# Mutations in a minibinder against an HPt domain-containing protein

A methionine, with its flexible, sulfur-containing side chain, sits among valine, alanine and leucine on a helical face of the target, an HPt domain-containing protein from Pseudomonadota. Polar and charged residues border this patch, and a 91-residue minibinder is modelled against it. All structures and binding effects described here are computed, not measured.

Target sequence: MSRQQPIELFMPPNMLKAKVGGGLGGVDMAAMKRAEGALDSLKSEFSDWIADDVKVLLAARARFAEGPDNASRGALMRAAHDIKGQAATFNFPLIARVAGSLSRLIGELPESQALSLGLVDAHVNAIQVIHRQGIQDTNDKMAQTLCAELDARVEETLKPRK

Starting binder sequence: SDDDFLHFLTYLMIKFKGIDEKTLQELIKELKSKGGLDDEALEEVLKILEKHGVEFDEDDDDFDEYYYEDPNDPLYHVGRFVKRLIKRKKK

The two are predicted to dock like this:
């Protein structure tokens, strides 16, 4: 059984976000809707399963940046953990790996150490790009390398200082 | 910054899809030795890409323009670096 229906993955993840009134609306609608007649509620579940979770993660990141405390850090960690679960469900193993590594970073970093928002953002960007390109194959060398470098940075960050 | 390096790898996936593992490891080694994505880093990256015959992916021009024109985009600074890289490689 294939990991994912190919027709769900031909839409680039950021096409909707890149829609700036540039006249691509017709192409976007036609390409995304060719399977519409077969589905009940087509939009978010069919082509953009992660969008709501990423919005939650970005909101949690913004909340944490404005007021870092245990509650906002917990919300950020839970948002990452939720993406890990959804990515596994939708057969995006590299996204699950990146989201899991982010959740681990947030949960294991001592409260005495500042959480690097740049490193958080690197994880979020990787999740969005892997999803945008529809990479479900763990053999993709670029995606594997990105995931490995993110993991290595988390391990380095979690080592005791000194 | 170390975070710029990770962001650059993310953008490589967008623009230079299909870079082989040897080229990628060489880029990683060089960029980890730099303090940022400056002109010196640009020259070294160009050398590595030319050495391995890497071409940019022309299919995603619309996406690339949008991402690195918004200063609030997480990929903004890296996208501008990649845009300079592509212009230099085409010349």

The methionine is M142. The binder lays its first helix across the site, with further contacts from helices 2 and 4. Residues numbered above 100 belong to the target, and lower numbers belong to the binder unless stated otherwise. Each mutant is compared with the parent, the best design up to that point.

## F5Y, M13L and Y67F

In helix 1, F5 rests against E149, while M13 contacts V129, M142, A143 and L146 and makes a backbone hydrogen bond to Q133. Y67, in a loop, has no lasting target contact. The predicted consequence of these mutations is strengthened binding, and this mutant becomes the parent.

Y5 adds a hydrogen bond to E149, as its hydroxyl allows. L13 keeps V129, M142 and A143 and gains I135, giving up L146 and Q133. F67 stays off the target, while Y66 now meets V129 and R132. Both helix 1 mutations plausibly help, but neither is isolated.

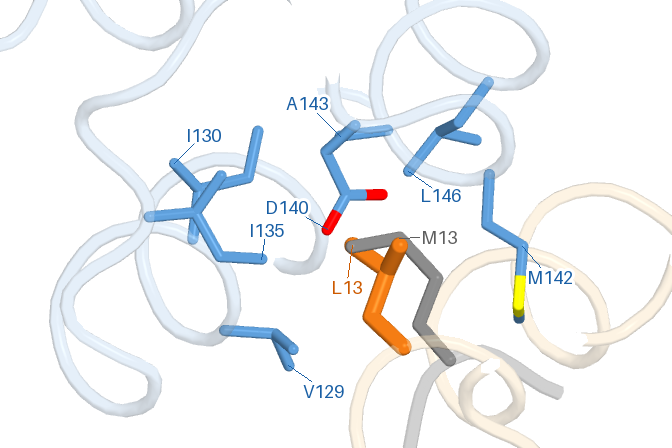
M13L near target V129, I135, M142 and A143, with the old side chain in gray, the new one in orange and target residues in blue. Dashes in these pictures mark polar contacts in a single prediction; the text goes by what most predictions agree on, which may be fewer bonds.

## I19L

I19, in the loop after helix 1, only grazes M142. Mutant I19L is predicted to be affinity-preserving, and the parent stays.

L19 sits more fully against M142, but Y66 loses V129 and R132. The two isomeric hydrophobic side chains appear about equally suitable here.

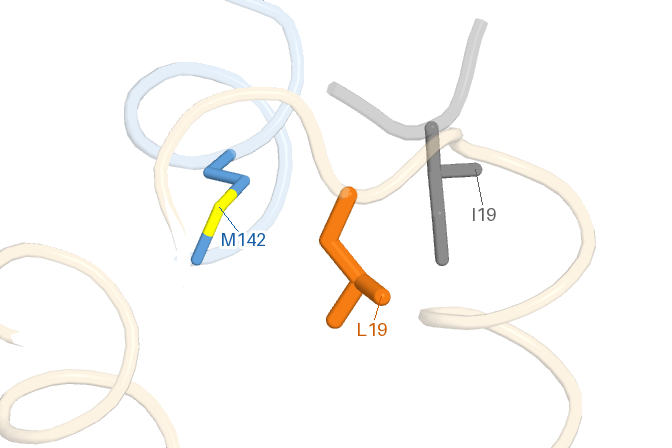
I19L beside target M142.

## H7N, L9Q and I19K

H7, in helix 1, lies against D121 and A122 and hydrogen-bonds to N125. L9, in the same helix, brushes L146 and E149, and I19 grazes M142. This mutant is expected to bind far worse and is set aside.

N7 loses the hydrogen bond and only skims A122 and N125. Q9 contacts E149, K19 has no stable partner, and the bond from Y5 to E149 disappears. Shortening residue 7 and placing a charge near the methionine could both contribute.

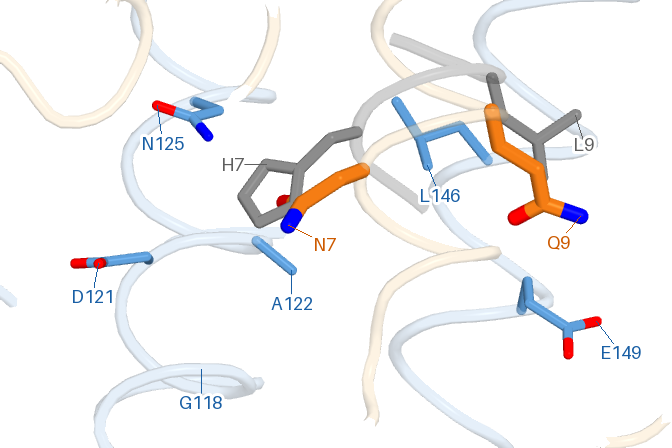
H7N and L9Q near target D121, A122, N125, L146 and E149.

## L12Q, L13F and Y66F

In helix 1, L12 contacts M142, and L13 sits among V129, I135, M142 and A143. Y66, in helix 4, meets V129 and R132 and hydrogen-bonds to the backbone of R132 and Q133. The computed consequence is greatly weakened binding, so the parent stands.

Q12 retains only a slight touch on M142. F66, lacking the hydroxyl, loses its hydrogen bonds and merely brushes R132. F13 keeps the leucine's partners and adds L146. The losses at 12 and 66 are plausible causes, although the larger ring may also fit poorly.

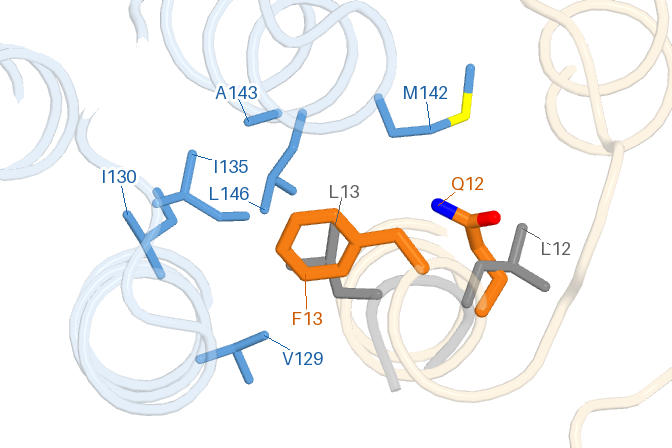
L13F and L12Q near target V129, I135, M142 and L146, with the old binder laid onto the new pose.

## L13V

L13 occupies the hydrophobic patch of V129, I135, M142 and A143. Mutant L13V is computed to leave affinity about the same and is not adopted.

The pose shifts, and V13 contacts V129, M142 and L146, while K32 gains a salt bridge to E156. A smaller aliphatic residue seems tolerable, perhaps because the binder can resettle around it.

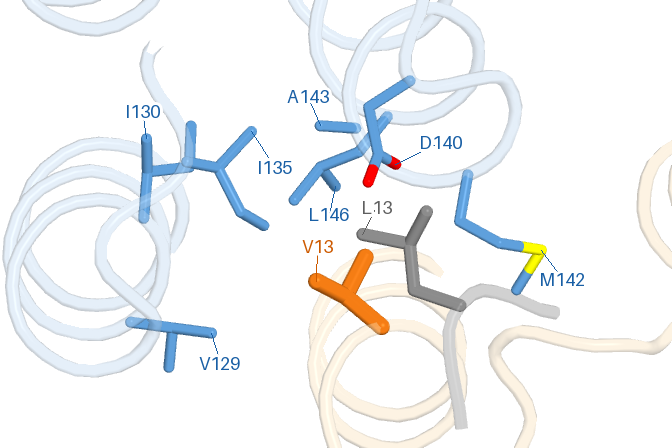
L13V among target V129, I135, M142, A143 and L146.

## L12H, L13R and K17R

L12 and L13 both contact M142, with L13 also covering V129, I135 and A143. K17, in the following loop, hydrogen-bonds to Q133. The prediction is that this mutant binds far worse, and it is dropped.

No reliable pose emerges, so new contacts cannot be assigned. Burying arginine in a hydrophobic patch is generally costly, but the other mutations may matter as much.

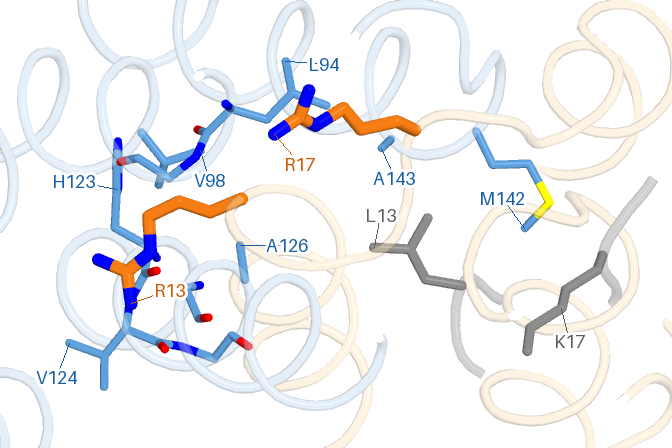
L13R and K17R near target A126, M142 and A143, with the mutant laid onto the parent's pose.

## Y5H and L13F

Y5 both rests against and hydrogen-bonds to E149, and L13 fills the hydrophobic patch. The modelled consequence of this pair is weakened binding, leaving the parent in place.

H5 scarcely reaches E149, while F13 again adds L146 to the leucine's contacts. The shorter reach of histidine is a reasonable explanation, though phenylalanine cannot be cleared of a share.

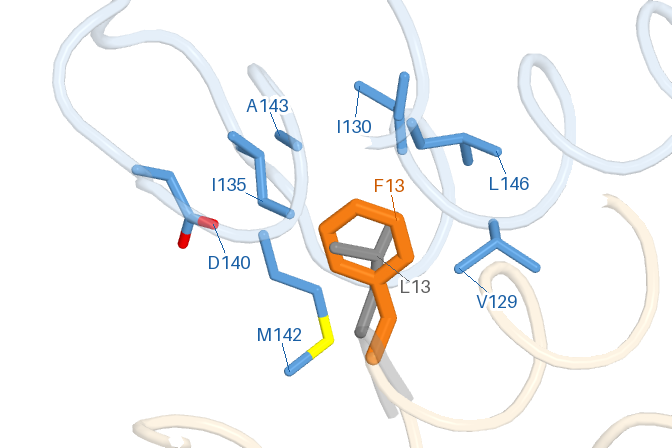
L13F among target V129, I135, M142, A143 and L146.

## L13S and L24F

L13 spans V129, I135, M142 and A143, and L24, in helix 2, lies against M142 and T145. This mutant is predicted to be affinity-lowering and is not kept.

F24 has the same partners as leucine, but S13 retains only M142, and Y66 loses V129 and R132. Small, polar serine probably leaves the patch underfilled; the ring's effect at 24 is unresolved.

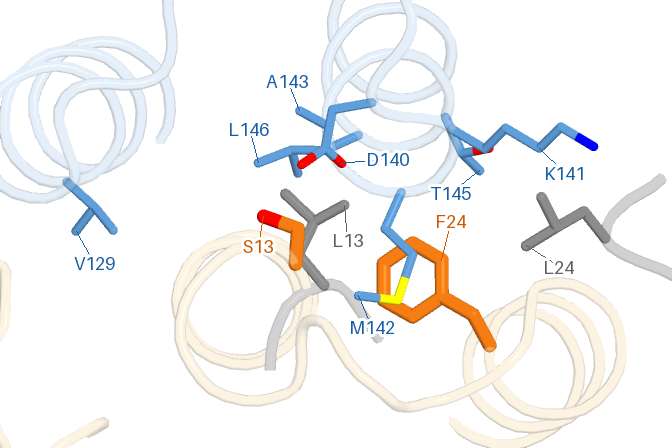
L13S and L24F near target V129, M142, A143 and T145.

## L12H

L12 contacts just M142. With histidine in its place, the binder is expected to bind far worse, and the parent remains.

The complex has no dependable pose. L12H alone thus suffices for a loss like that of the earlier triple mutant, which therefore says little about L13R or K17R. Leucine may help hold the binder's own helices together as well as covering the methionine.

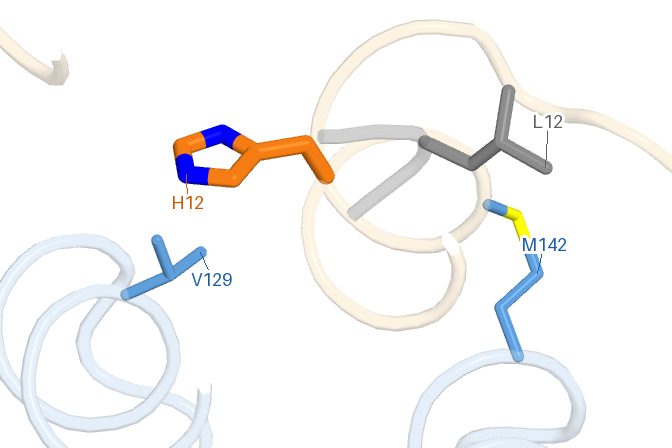
L12H near target V129 and M142, with the mutant laid onto the parent's pose.

## H7G, T10I and L13S

Along helix 1, H7 engages D121, A122 and N125, T10 contacts N125, V129 and L146, and L13 fills the hydrophobic patch. The predicted consequence is weakened binding, and the mutations are discarded.

The pose moves. G7 only brushes N125, I10 trades N125 for A126, and S13 again keeps only M142. Lost side-chain packing at 7 and 13 is the likely cost, and glycine may also loosen the helix. T10I cannot be judged separately.

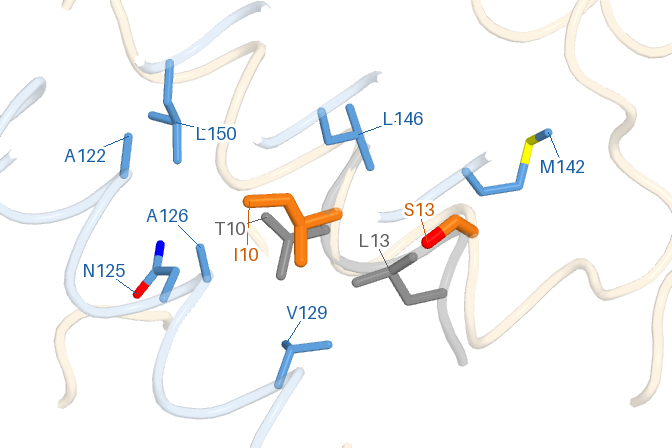
T10I and L13S near target N125, A126, V129, M142 and L146.

## I14Y and K17Q

I14, late in helix 1, contacts V129 and Q133, and K17 hydrogen-bonds to Q133. This mutant is computed to be affinity-enhancing and becomes the parent.

Y14 keeps V129, lies against and hydrogen-bonds to R132, and makes a backbone hydrogen bond to Q133. Q17 rests against Q133, while Y66 gives up its packing with R132. Tyrosine plausibly suits this border, offering a ring to the valine and a hydroxyl to the arginine, though the gain belongs to the pair.

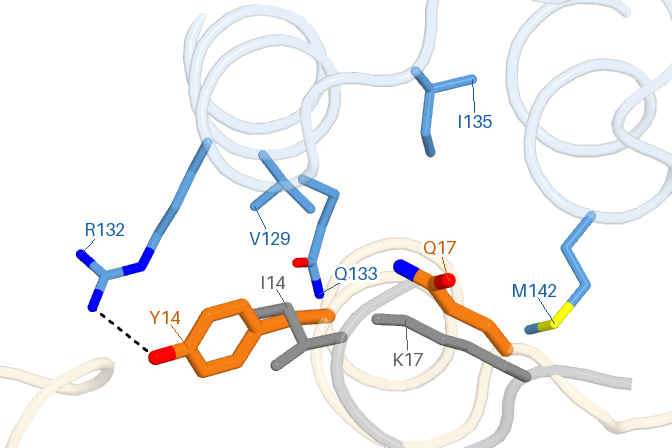
I14Y and K17Q near target V129, R132 and Q133.

## I19E and L75F

I19 now rests against M142, and L75, in helix 5, grazes N125. The model has this mutant binding far worse, so it is not carried forward.

F75 gains packing with N125 and V129, but E19 has no lasting target contact. Both mutants with a charge at 19 fare badly whereas leucine is tolerated, suggesting a need for hydrophobicity, although neither charge is tested alone.

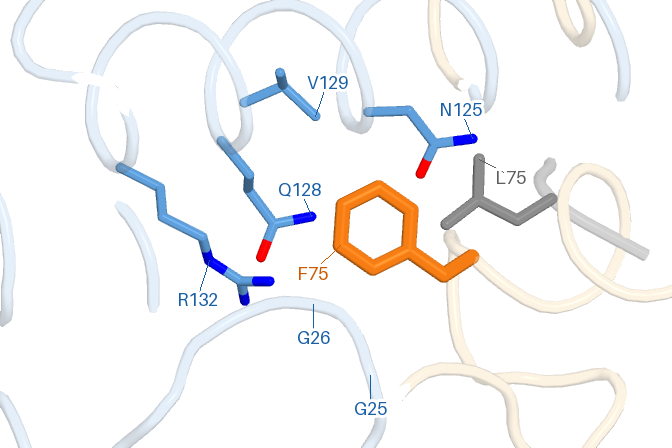
L75F near target N125 and V129, with the old binder laid onto the new pose.

## L12Y

In this parent, L12 makes only slight contact with M142. The computed consequence of L12Y is greatly weakened binding, and the parent is retained.

No trustworthy pose is found. So light a contact does not explain the loss. Glutamine, histidine and tyrosine here all accompany large predicted losses, consistent with a snug, nonpolar position that supports the binder's fold.

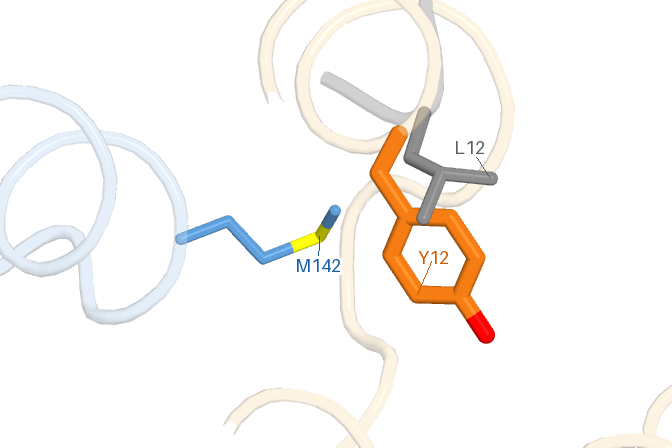
L12Y beside target M142, with the mutant laid onto the parent's pose.

## Y14I

Y14 contacts V129 and R132 and hydrogen-bonds to R132 and, through its backbone, Q133. The reversion Y14I is predicted to be affinity-lowering, so tyrosine stays.

I14 keeps only V129. Because Q17 is unchanged, this mutant isolates a benefit of tyrosine, probably its reach to the polar rim.

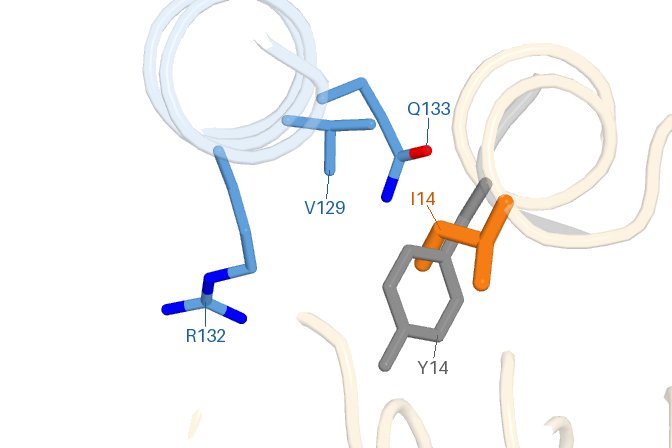
Y14I near target V129, R132 and Q133.

## D3A, L6Q and L75P

Early in helix 1, D3 contacts G118 and L119, hydrogen-bonds to the L119 backbone and forms a salt bridge with R153. L6 lies against A122, E149 and L150, and L75 grazes N125. This mutant is expected to bind far worse and is set aside.

Its pose is too uncertain to read. Alanine removes a complementary charge, glutamine puts a polar group against a largely nonpolar surface, and proline may disrupt helix 5. Any could be responsible.

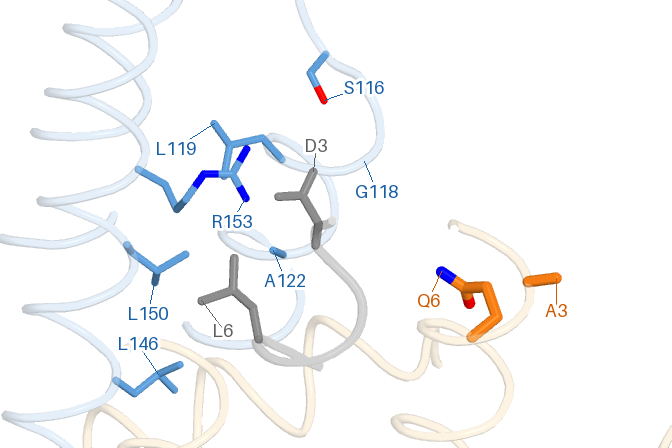
L6Q and D3A near target L119, A122, L150 and R153, with the mutant laid onto the parent's pose.

## Y68D

Y68 lies in a loop and has no persistent target contact. The predicted consequence of Y68D is strengthened binding, and this mutant becomes the parent.

D68 also stays off the target, so contacts do not explain the gain. An effect on the loop's conformation or on long-range electrostatics is possible.

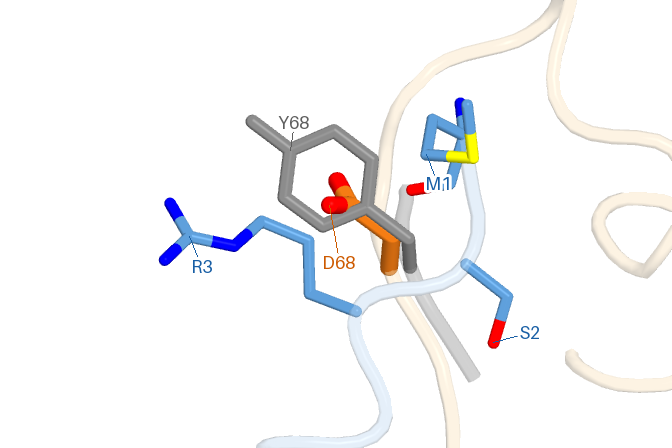
Y68D with the target's M1, S2 and R3.

## H7N and Y14I

H7 rests against D121, A122 and N125 and hydrogen-bonds to N125. Y14 contacts V129 and R132, with a backbone hydrogen bond to Q133. This mutant is computed to be strongly affinity-lowering, and the parent stands.

N7 only skims N125, and I14 keeps V129 and the backbone bond but loses R132. Y66 also loses a hydrogen bond to N125. The drop exceeds that of Y14I alone in the previous parent, suggesting an added cost from H7N.

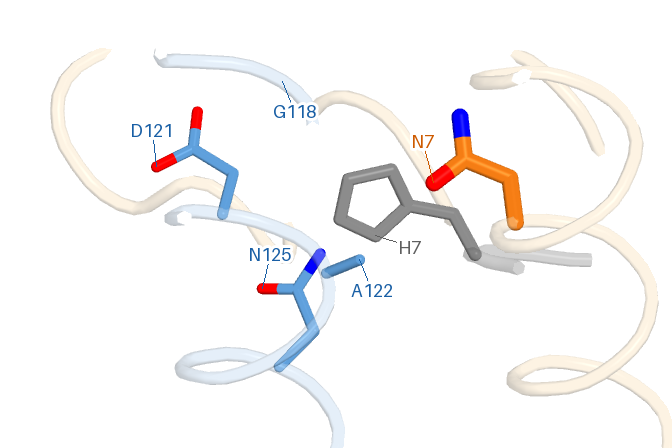
H7N near target D121, A122 and N125.

## H7N, F16L and D73N

H7 engages D121, A122 and N125. Of the loop residues, F16 brushes M142 and D73 has no lasting target contact. The prediction is much poorer binding, and the mutant is not kept.

N7 makes only glancing contact with A122 and N125, L16 still brushes M142, and N73 just reaches N125. Y66 loses N125 and V129. Every mutant carrying H7N shows a large predicted loss, which suggests that asparagine cannot replace the ring's combined packing and hydrogen bonding, although it is never tested alone.

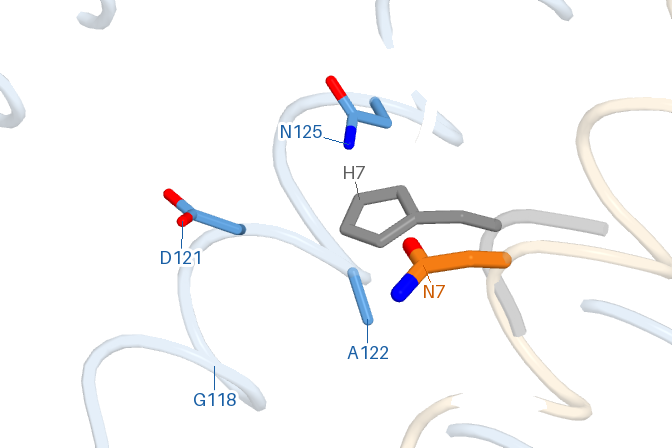
H7N beside target D121, A122 and N125.

## The final design

The best design is the Y68D mutant, which also carries F5Y, M13L, I14Y, K17Q and Y67F. It is predicted to bind far better than the starting design, with a confidently modelled interface.

Final binder sequence: SDDDYLHFLTYLLYKFQGIDEKTLQELIKELKSKGGLDDEALEEVLKILEKHGVEFDEDDDDFDEYFDEDPNDPLYHVGRFVKRLIKRKKK

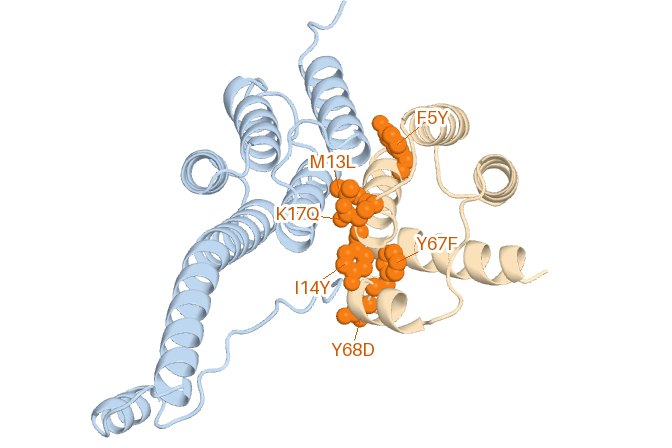
The whole final complex, with the target in pale blue, the binder in pale orange and side chains that differ from the start as orange spheres.

## What this target wants from a binder

The predictions favor aliphatic side chains around target V129 and M142: leucine or valine at binder position 13, isoleucine or leucine at 19, and leucine at 12, where even a light contact belongs to a sensitive position. L6, T10 and L24 extend this packing in the model, though none is tested alone.

At the rim, the predictions favor rings that can also hydrogen-bond: Y14 at R132, which has the most direct support, H7 at N125, Y5 at E149, and Y66 near N125 and V129. Complementary charges complete the modelled interface, pairing D3 with R153, K32 with E149 and E156, and E65 with R132. Aspartate is favored over tyrosine at 68, without an evident contact.

The predictions argue most clearly against histidine or tyrosine at 12 and isoleucine at 14. Combined mutants also warn against serine at 13, a charge at 19, and asparagine or glycine at 7. Extra contacts from bulkier residues, such as phenylalanine at 13 or 75, do not by themselves signal better predicted binding.